The target is an excisionase family DNA binding protein from Intrasporangiaceae.

Target sequence: MGLLMASRLDDLFAPYGEHLTTKELGEIFGVSEPTVRRWLASGVIPAYKVGTSWVILAAEVRDWMEEQRNQ

Starting binder: SEEEERAARRFEREMEELRPFLLPVLRREAEEAGLDPDSEETRRAIEAIADSVVVGLTVPFVYFRLELREARRRQQ

Every structure and every effect on binding here is computed, not measured.

We begin with p.Glu12Tyr/p.Tyr63Ile. On the binder's first helix, Glu12 lies against target Val31 and Ser32 and hydrogen-bonds to Ser32 and Thr35. On its second helix, Tyr63 rests on target Met5, Leu9, Met65 and Arg69 and hydrogen-bonds to the backbone of Met65 and Glu66. The design is computed to be strongly unfavorable, so the starting binder remains our baseline. No reliable bound structure emerges. Losing either set of hydrogen bonds could be responsible, but we cannot separate the edits.

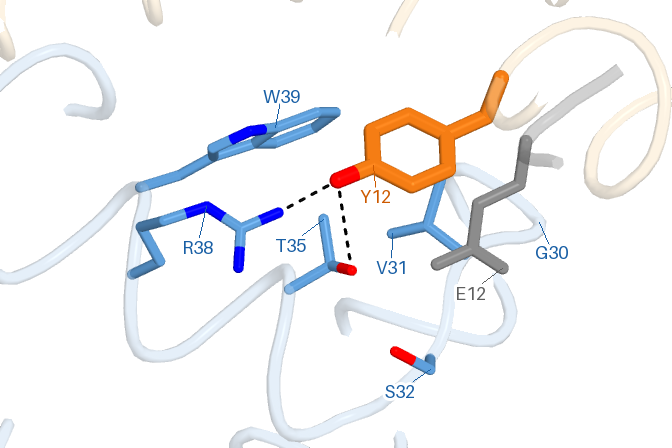
The edit p.Glu12Tyr, old side chain gray and new one orange, with target residues including Val31, Ser32 and Thr35 in blue. Dashes in these pictures mark polar contacts in a single prediction; the text counts only contacts that most of the models share.

Next, p.Val62Met changes a second-helix valine that sits against target Phe29 and Met65. This is computed to be highly unfavorable, and the binder cannot be placed with confidence. Methionine is also hydrophobic, so the likely problem is fitting a longer side chain into a snug space.

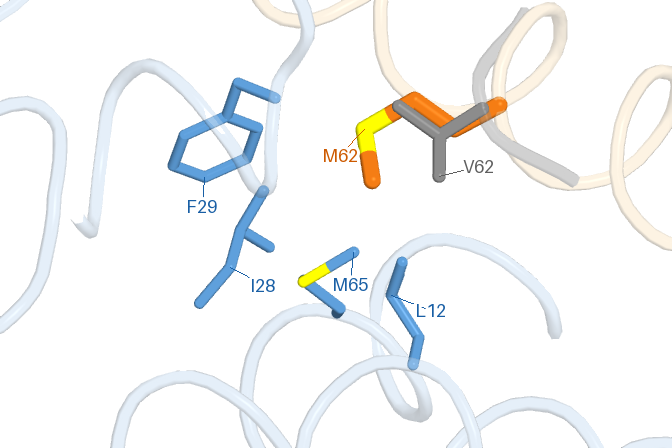
The edit p.Val62Met with target Leu12, Ile28, Phe29 and Met65.

Near the binder's C terminus, p.Arg73Gln removes a positive charge close to target Arg8. The computed effect is neutral, and the baseline stands. Glutamine finds no lasting partner, and binder Tyr63 loses its packing against target Met65. The repulsion probably costs little to begin with.

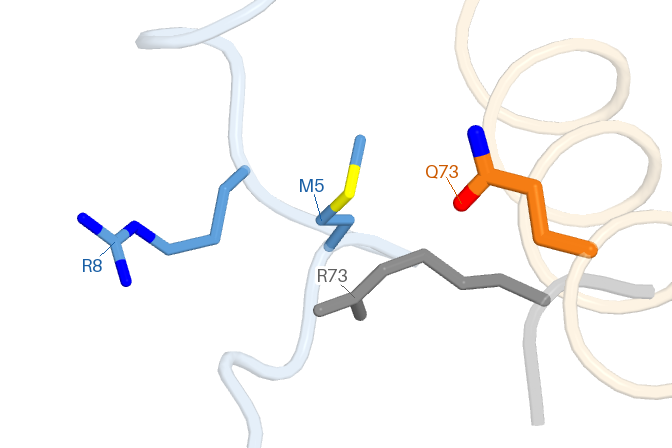
The edit p.Arg73Gln with target Met5 and Arg8.

In p.Arg9His/p.Leu66Trp, we change binder Arg9, which grazes target Gly30 from the first helix, and binder Leu66, which leans on target Arg8 from the second. The pair is computed to be strongly unfavorable and gives no trustworthy complex. Tryptophan may be too bulky here, although histidine could share the blame.

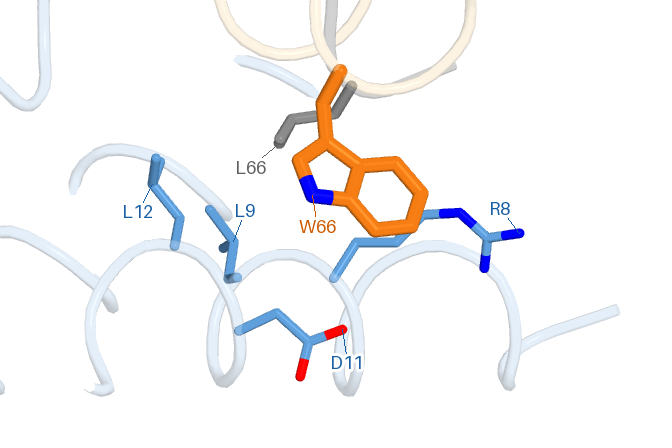
The edit p.Leu66Trp with target Arg8, Leu9, Asp11 and Leu12.

Now consider p.Arg19Lys/p.Arg65Asn. Binder Arg19 sits near the similarly charged target Arg38, while binder Arg65 skims target Ile28, Phe29 and Gly30. The design comes out essentially unchanged in the calculation and is not kept. Lysine preserves the repulsion, and asparagine makes no stable contact. Elsewhere, binder Leu66 gains target Leu12, binder Asp51 loses its packing against target Arg38, and binder Arg73 parts from target Arg8. These shifts may simply cancel.

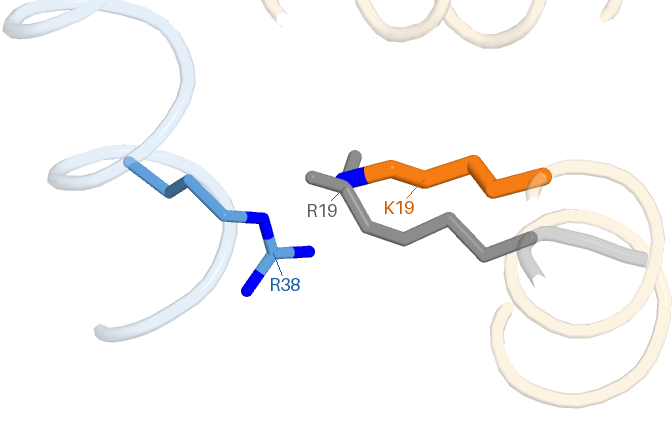
The edit p.Arg19Lys with target Arg38.

With p.Glu16Lys/p.Arg65Ala, we reverse a first-helix charge that forms a salt bridge with target Arg38, and shorten the arginine that skims the target around Phe29. That is computed to be unfavorable. Lysine only brushes target Ser32 and Thr35, alanine holds no contact, and binder Val59 slips off target Phe29. The lost salt bridge is a plausible cause, though it is not tested alone.

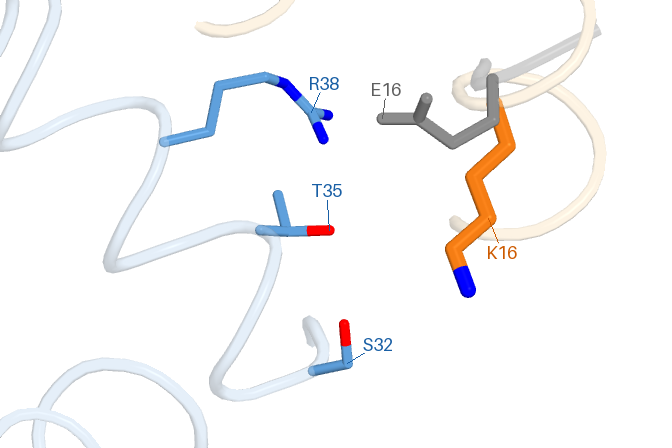
The edit p.Glu16Lys with target Ser32, Thr35 and Arg38.

The design p.Val55Leu/p.Tyr63Phe alters the second helix, where Val55 touches target Trp39 and Trp64, and Tyr63 combines packing around target Leu9 with hydrogen bonds to the target backbone. It is computed to be favorable and becomes the baseline. Leucine keeps both tryptophans and also reaches target Phe29 and Val44. Phenylalanine gives up the hydrogen bonds but stays against target Leu9, Met65 and Arg69. Fuller hydrophobic packing probably helps, though neither edit can claim sole credit.

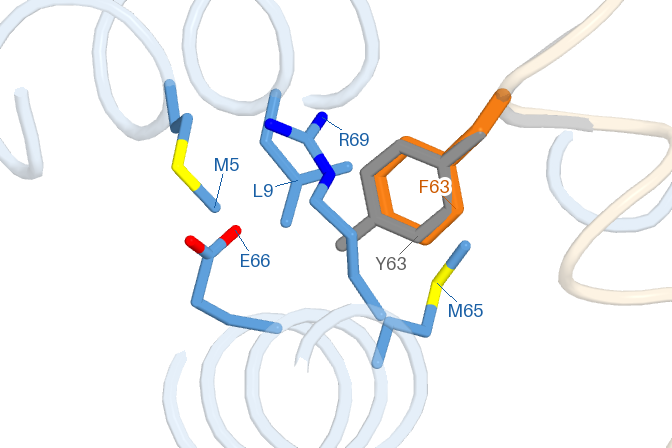
The edit p.Tyr63Phe with target Met5, Leu9, Met65, Glu66 and Arg69.

On that background, p.Val25Glu replaces a first-helix valine that has no regular contact with the target. The edit is computed to be favorable, and we carry it forward. Glutamate has no target partner either, but binder Arg65 now hydrogen-bonds to the backbone of target Phe29. The benefit may be indirect, through how the helices settle.

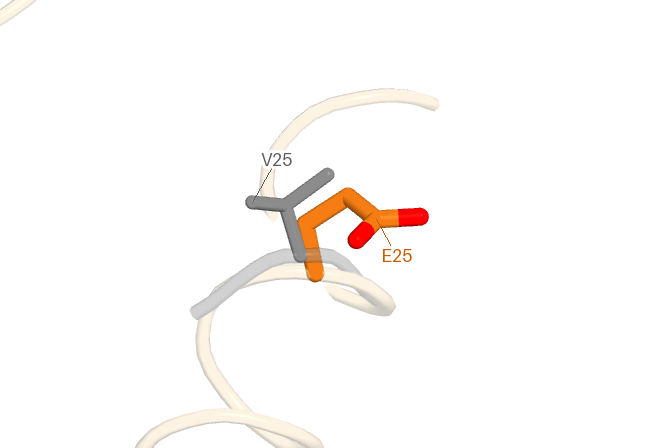
The edit p.Val25Glu, with no target residue near enough to show.

Then comes p.Phe21Leu/p.Glu41Arg, on the first and second helices respectively, where neither old residue engages the target. This pair is computed to be favorable and joins the baseline. The new residues also stay out of the interface, so the contacts do not explain the gain.

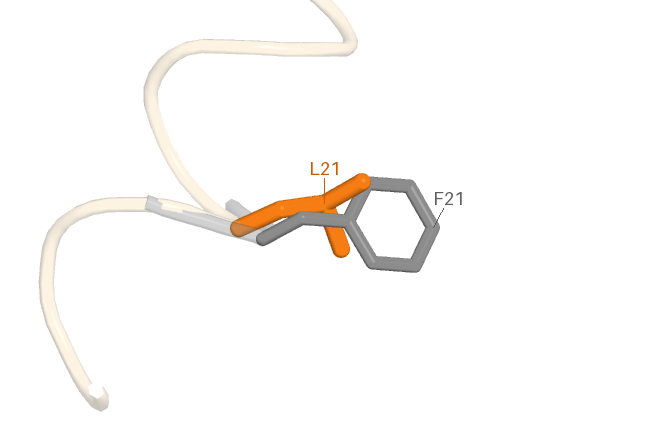
The edit p.Phe21Leu, with no target residue in drawing range.

Take p.Arg19Ile/p.Asp51Glu. Binder Arg19 now lies against target Arg38. Binder Asp51, on the second helix, nestles among target Arg38, Trp39, Ser42 and Val44, with a salt bridge to the arginine and a hydrogen bond to the serine. The computed result is unfavorable. Isoleucine hardly reaches target Arg38. Glutamate keeps the salt bridge but hydrogen-bonds to target Trp39 instead of Ser42. Preserving charge seems insufficient, perhaps because the shorter acid fits better or because binder Arg19 supplies useful packing.

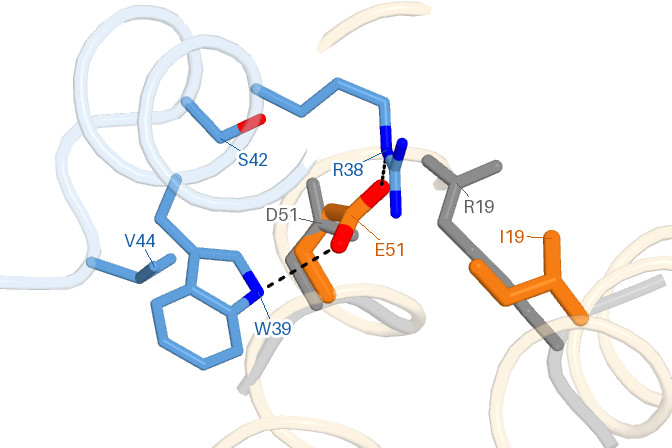
The edits p.Arg19Ile/p.Asp51Glu with target Arg38, Trp39, Ser42 and Val44.

In p.Glu16Leu/p.Ala48Pro, both old residues make only glancing contacts in the baseline: binder Glu16 with target Thr35, and binder Ala48 with target Ser42 and Val44. The design is computed to be strongly unfavorable. Leucine grazes target Thr35 and Arg38, proline presses on target Ser42, and binder Val59 trades target Phe29 for Met65. Proline lacks the backbone hydrogen that a helix uses for bonding, so distortion of the second helix is a reasonable suspicion.

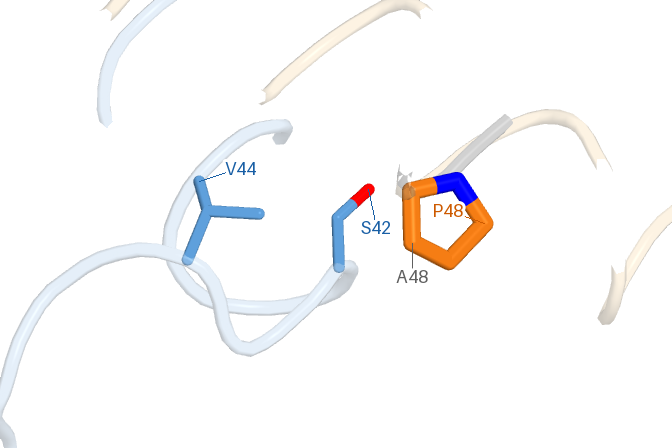
The edit p.Ala48Pro with target Ser42 and Val44.

Our next design is p.Glu12Ala/p.Leu55Glu. Binder Glu12 hydrogen-bonds to target Ser32 and Thr35, and binder Leu55 sits among target Phe29, Trp39, Val44 and Trp64. Together the edits are computed to be very unfavorable, leaving no dependable binding arrangement. Alanine cannot make those hydrogen bonds, and glutamate brings charge to a hydrophobic patch. Either might be enough.

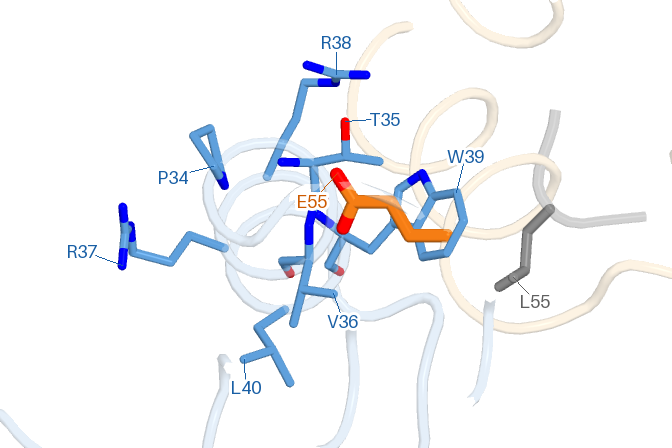
The edit p.Leu55Glu, overlaid on the earlier design's pose, with target residues including Thr35, Arg38 and Trp39.

With p.Phe63Tyr/p.Ala71Arg, we restore the hydroxyl to a ring that now contacts target Met5, Leu9, Met65 and Arg69, and replace a second-helix alanine outside the interface. The design is computed to be neutral, so the baseline stays. Tyrosine hydrogen-bonds to the backbone of target Met65, while arginine finds no partner. Either ring seems acceptable, which hints that binder Leu55 mattered more in the earlier gain.

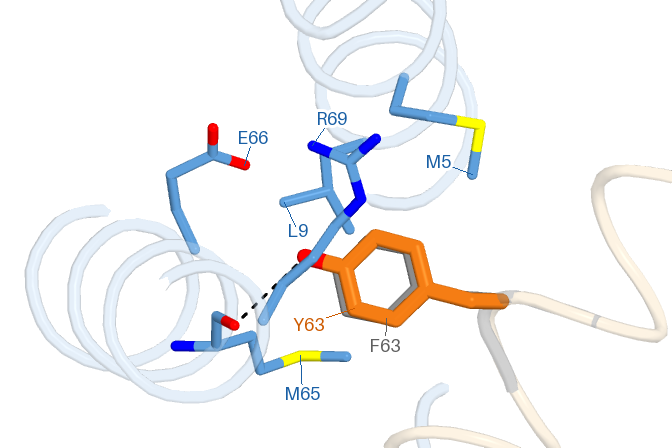
The edit p.Phe63Tyr with target Met5, Leu9, Met65, Glu66 and Arg69.

The single edit p.Leu55Asn changes the side chain lying among target Phe29, Trp39, Val44 and Trp64. Its computed effect is strongly unfavorable, and the binder's placement becomes uncertain. Asparagine is close to leucine in size but polar, which suggests that this site needs a hydrophobic side chain.

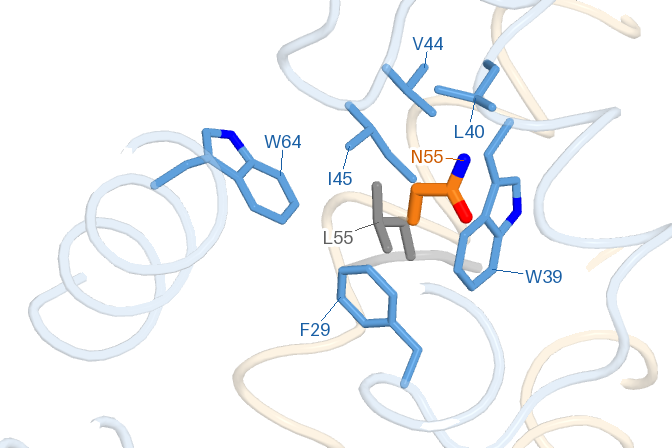
The edit p.Leu55Asn, overlaid on the earlier design's pose, with target residues including Phe29, Trp39, Val44 and Trp64.

Farther along the second helix, p.Leu68Val replaces a leucine with no persistent target contact. It is computed to make no real difference and is not retained. Valine also stays clear of the target, which probably explains the tolerance.

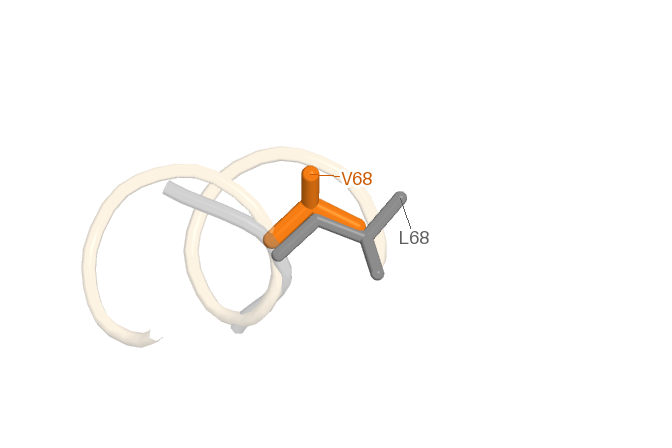
The edit p.Leu68Val, with no target residue close enough to appear.

Now take p.Glu16Ala/p.Phe63Leu. Binder Glu16 brushes target Thr35, and binder Phe63 covers target Met5, Leu9, Met65 and Arg69. The combination is computed to be unfavorable. Alanine has no lasting contact, leucine keeps the ring's partners except target Met65, and binder Arg65 loses its hydrogen bond to target Phe29. An aromatic ring may fill this surface better, although the alanine could contribute too.

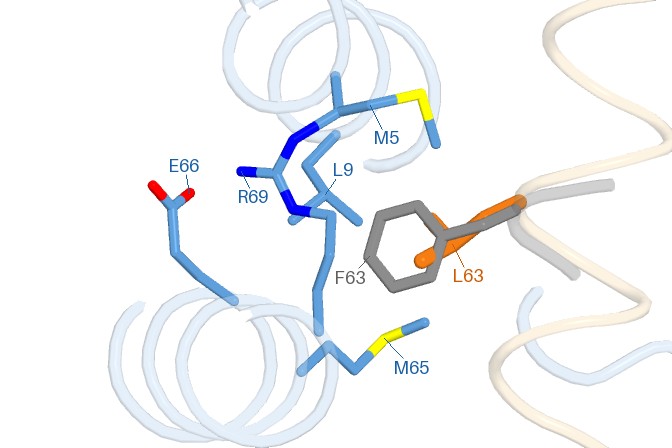
The edit p.Phe63Leu with target Met5, Leu9, Met65, Glu66 and Arg69.

In p.Val59Ala/p.Arg74Lys, both on the second helix, the valine rests against target Phe29 and Trp64, and the arginine lies near target Arg8. Here the computed outcome is unfavorable. Alanine scarcely reaches target Phe29, and lysine makes no regular contact. Binder Leu55 picks up target Ile45, but that apparently fails to offset the packing lost with valine.

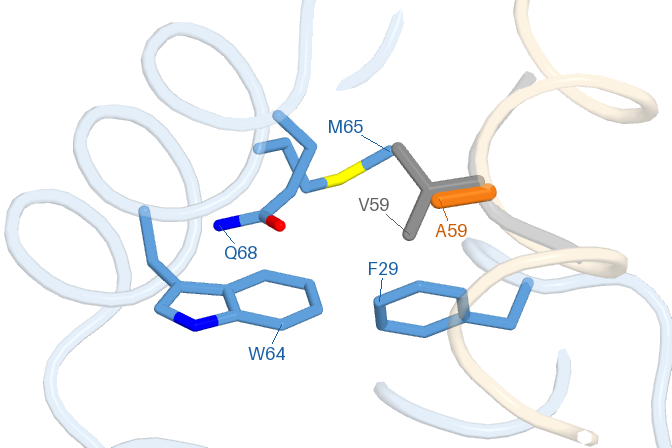
The edit p.Val59Ala with target Phe29, Trp64, Met65 and Gln68.

The edit p.Thr58Leu enlarges a second-helix residue that sits against target Trp39. It is computed to be strongly unfavorable. Leucine touches target Val31 as well as Trp39, but binder Val59 loses target Phe29, and binder Glu70 no longer lies against target Arg8. The extra bulk may lever the helix away from its other partners.

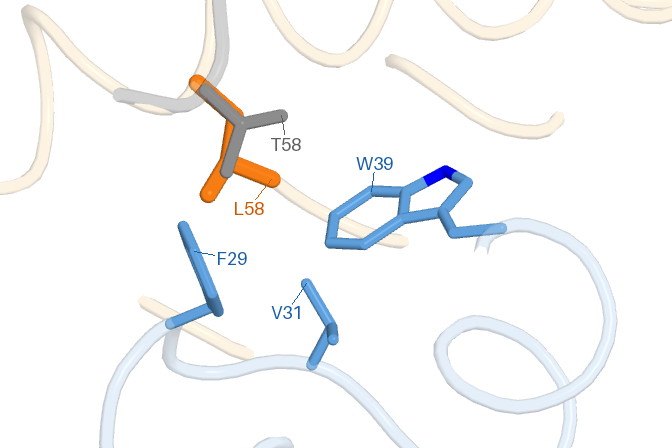
The edit p.Thr58Leu with target Phe29, Val31 and Trp39.

The best design overall is therefore p.Phe21Leu/p.Val25Glu/p.Glu41Arg/p.Val55Leu/p.Tyr63Phe. It is computed to be far more favorable than the starting binder, with a confidently predicted interface.

Final binder: SEEEERAARRFEREMEELRPLLLPELRREAEEAGLDPDSERTRRAIEAIADSVVLGLTVPFVFFRLELREARRRQQ

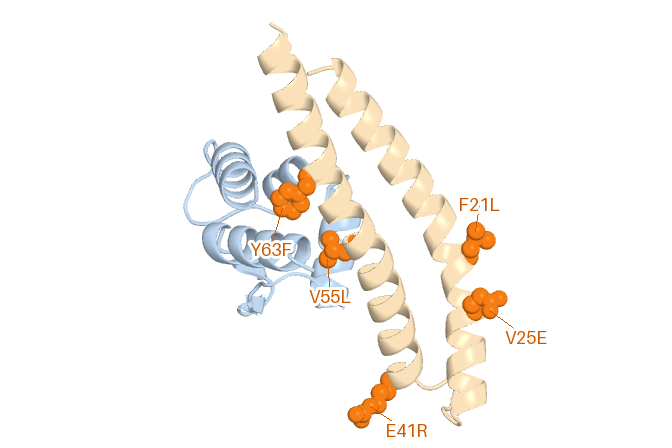
The whole final complex, with the target pale blue, the binder pale orange and side chains that differ from the start as orange spheres.

So what does this target want? The predictions favor a closely fitted hydrophobic face on the binder's second helix. That means leucine at 55 against target Phe29, Trp39, Val44 and Trp64, compact threonine at 58, valines at 59 and 62 beside target Phe29, and an aromatic ring at 63 over target Met5, Leu9 and Met65.

Around that face, the favored designs keep acidic side chains: binder Glu12 for target Ser32 and Thr35, binder Asp51 for target Arg38 and Ser42, and binder Glu70 for target Arg8. The first two are edited only in pairs and the third never, so their individual worth is less certain. The predictions also favor binder Glu25, and Leu21 together with Arg41, although these lie outside the interface.

They argue against a polar residue at binder position 55 and extra bulk at 58 or 62. More tentatively, they discourage shrinking 59, tryptophan at 66, lysine at 16 and proline at 48.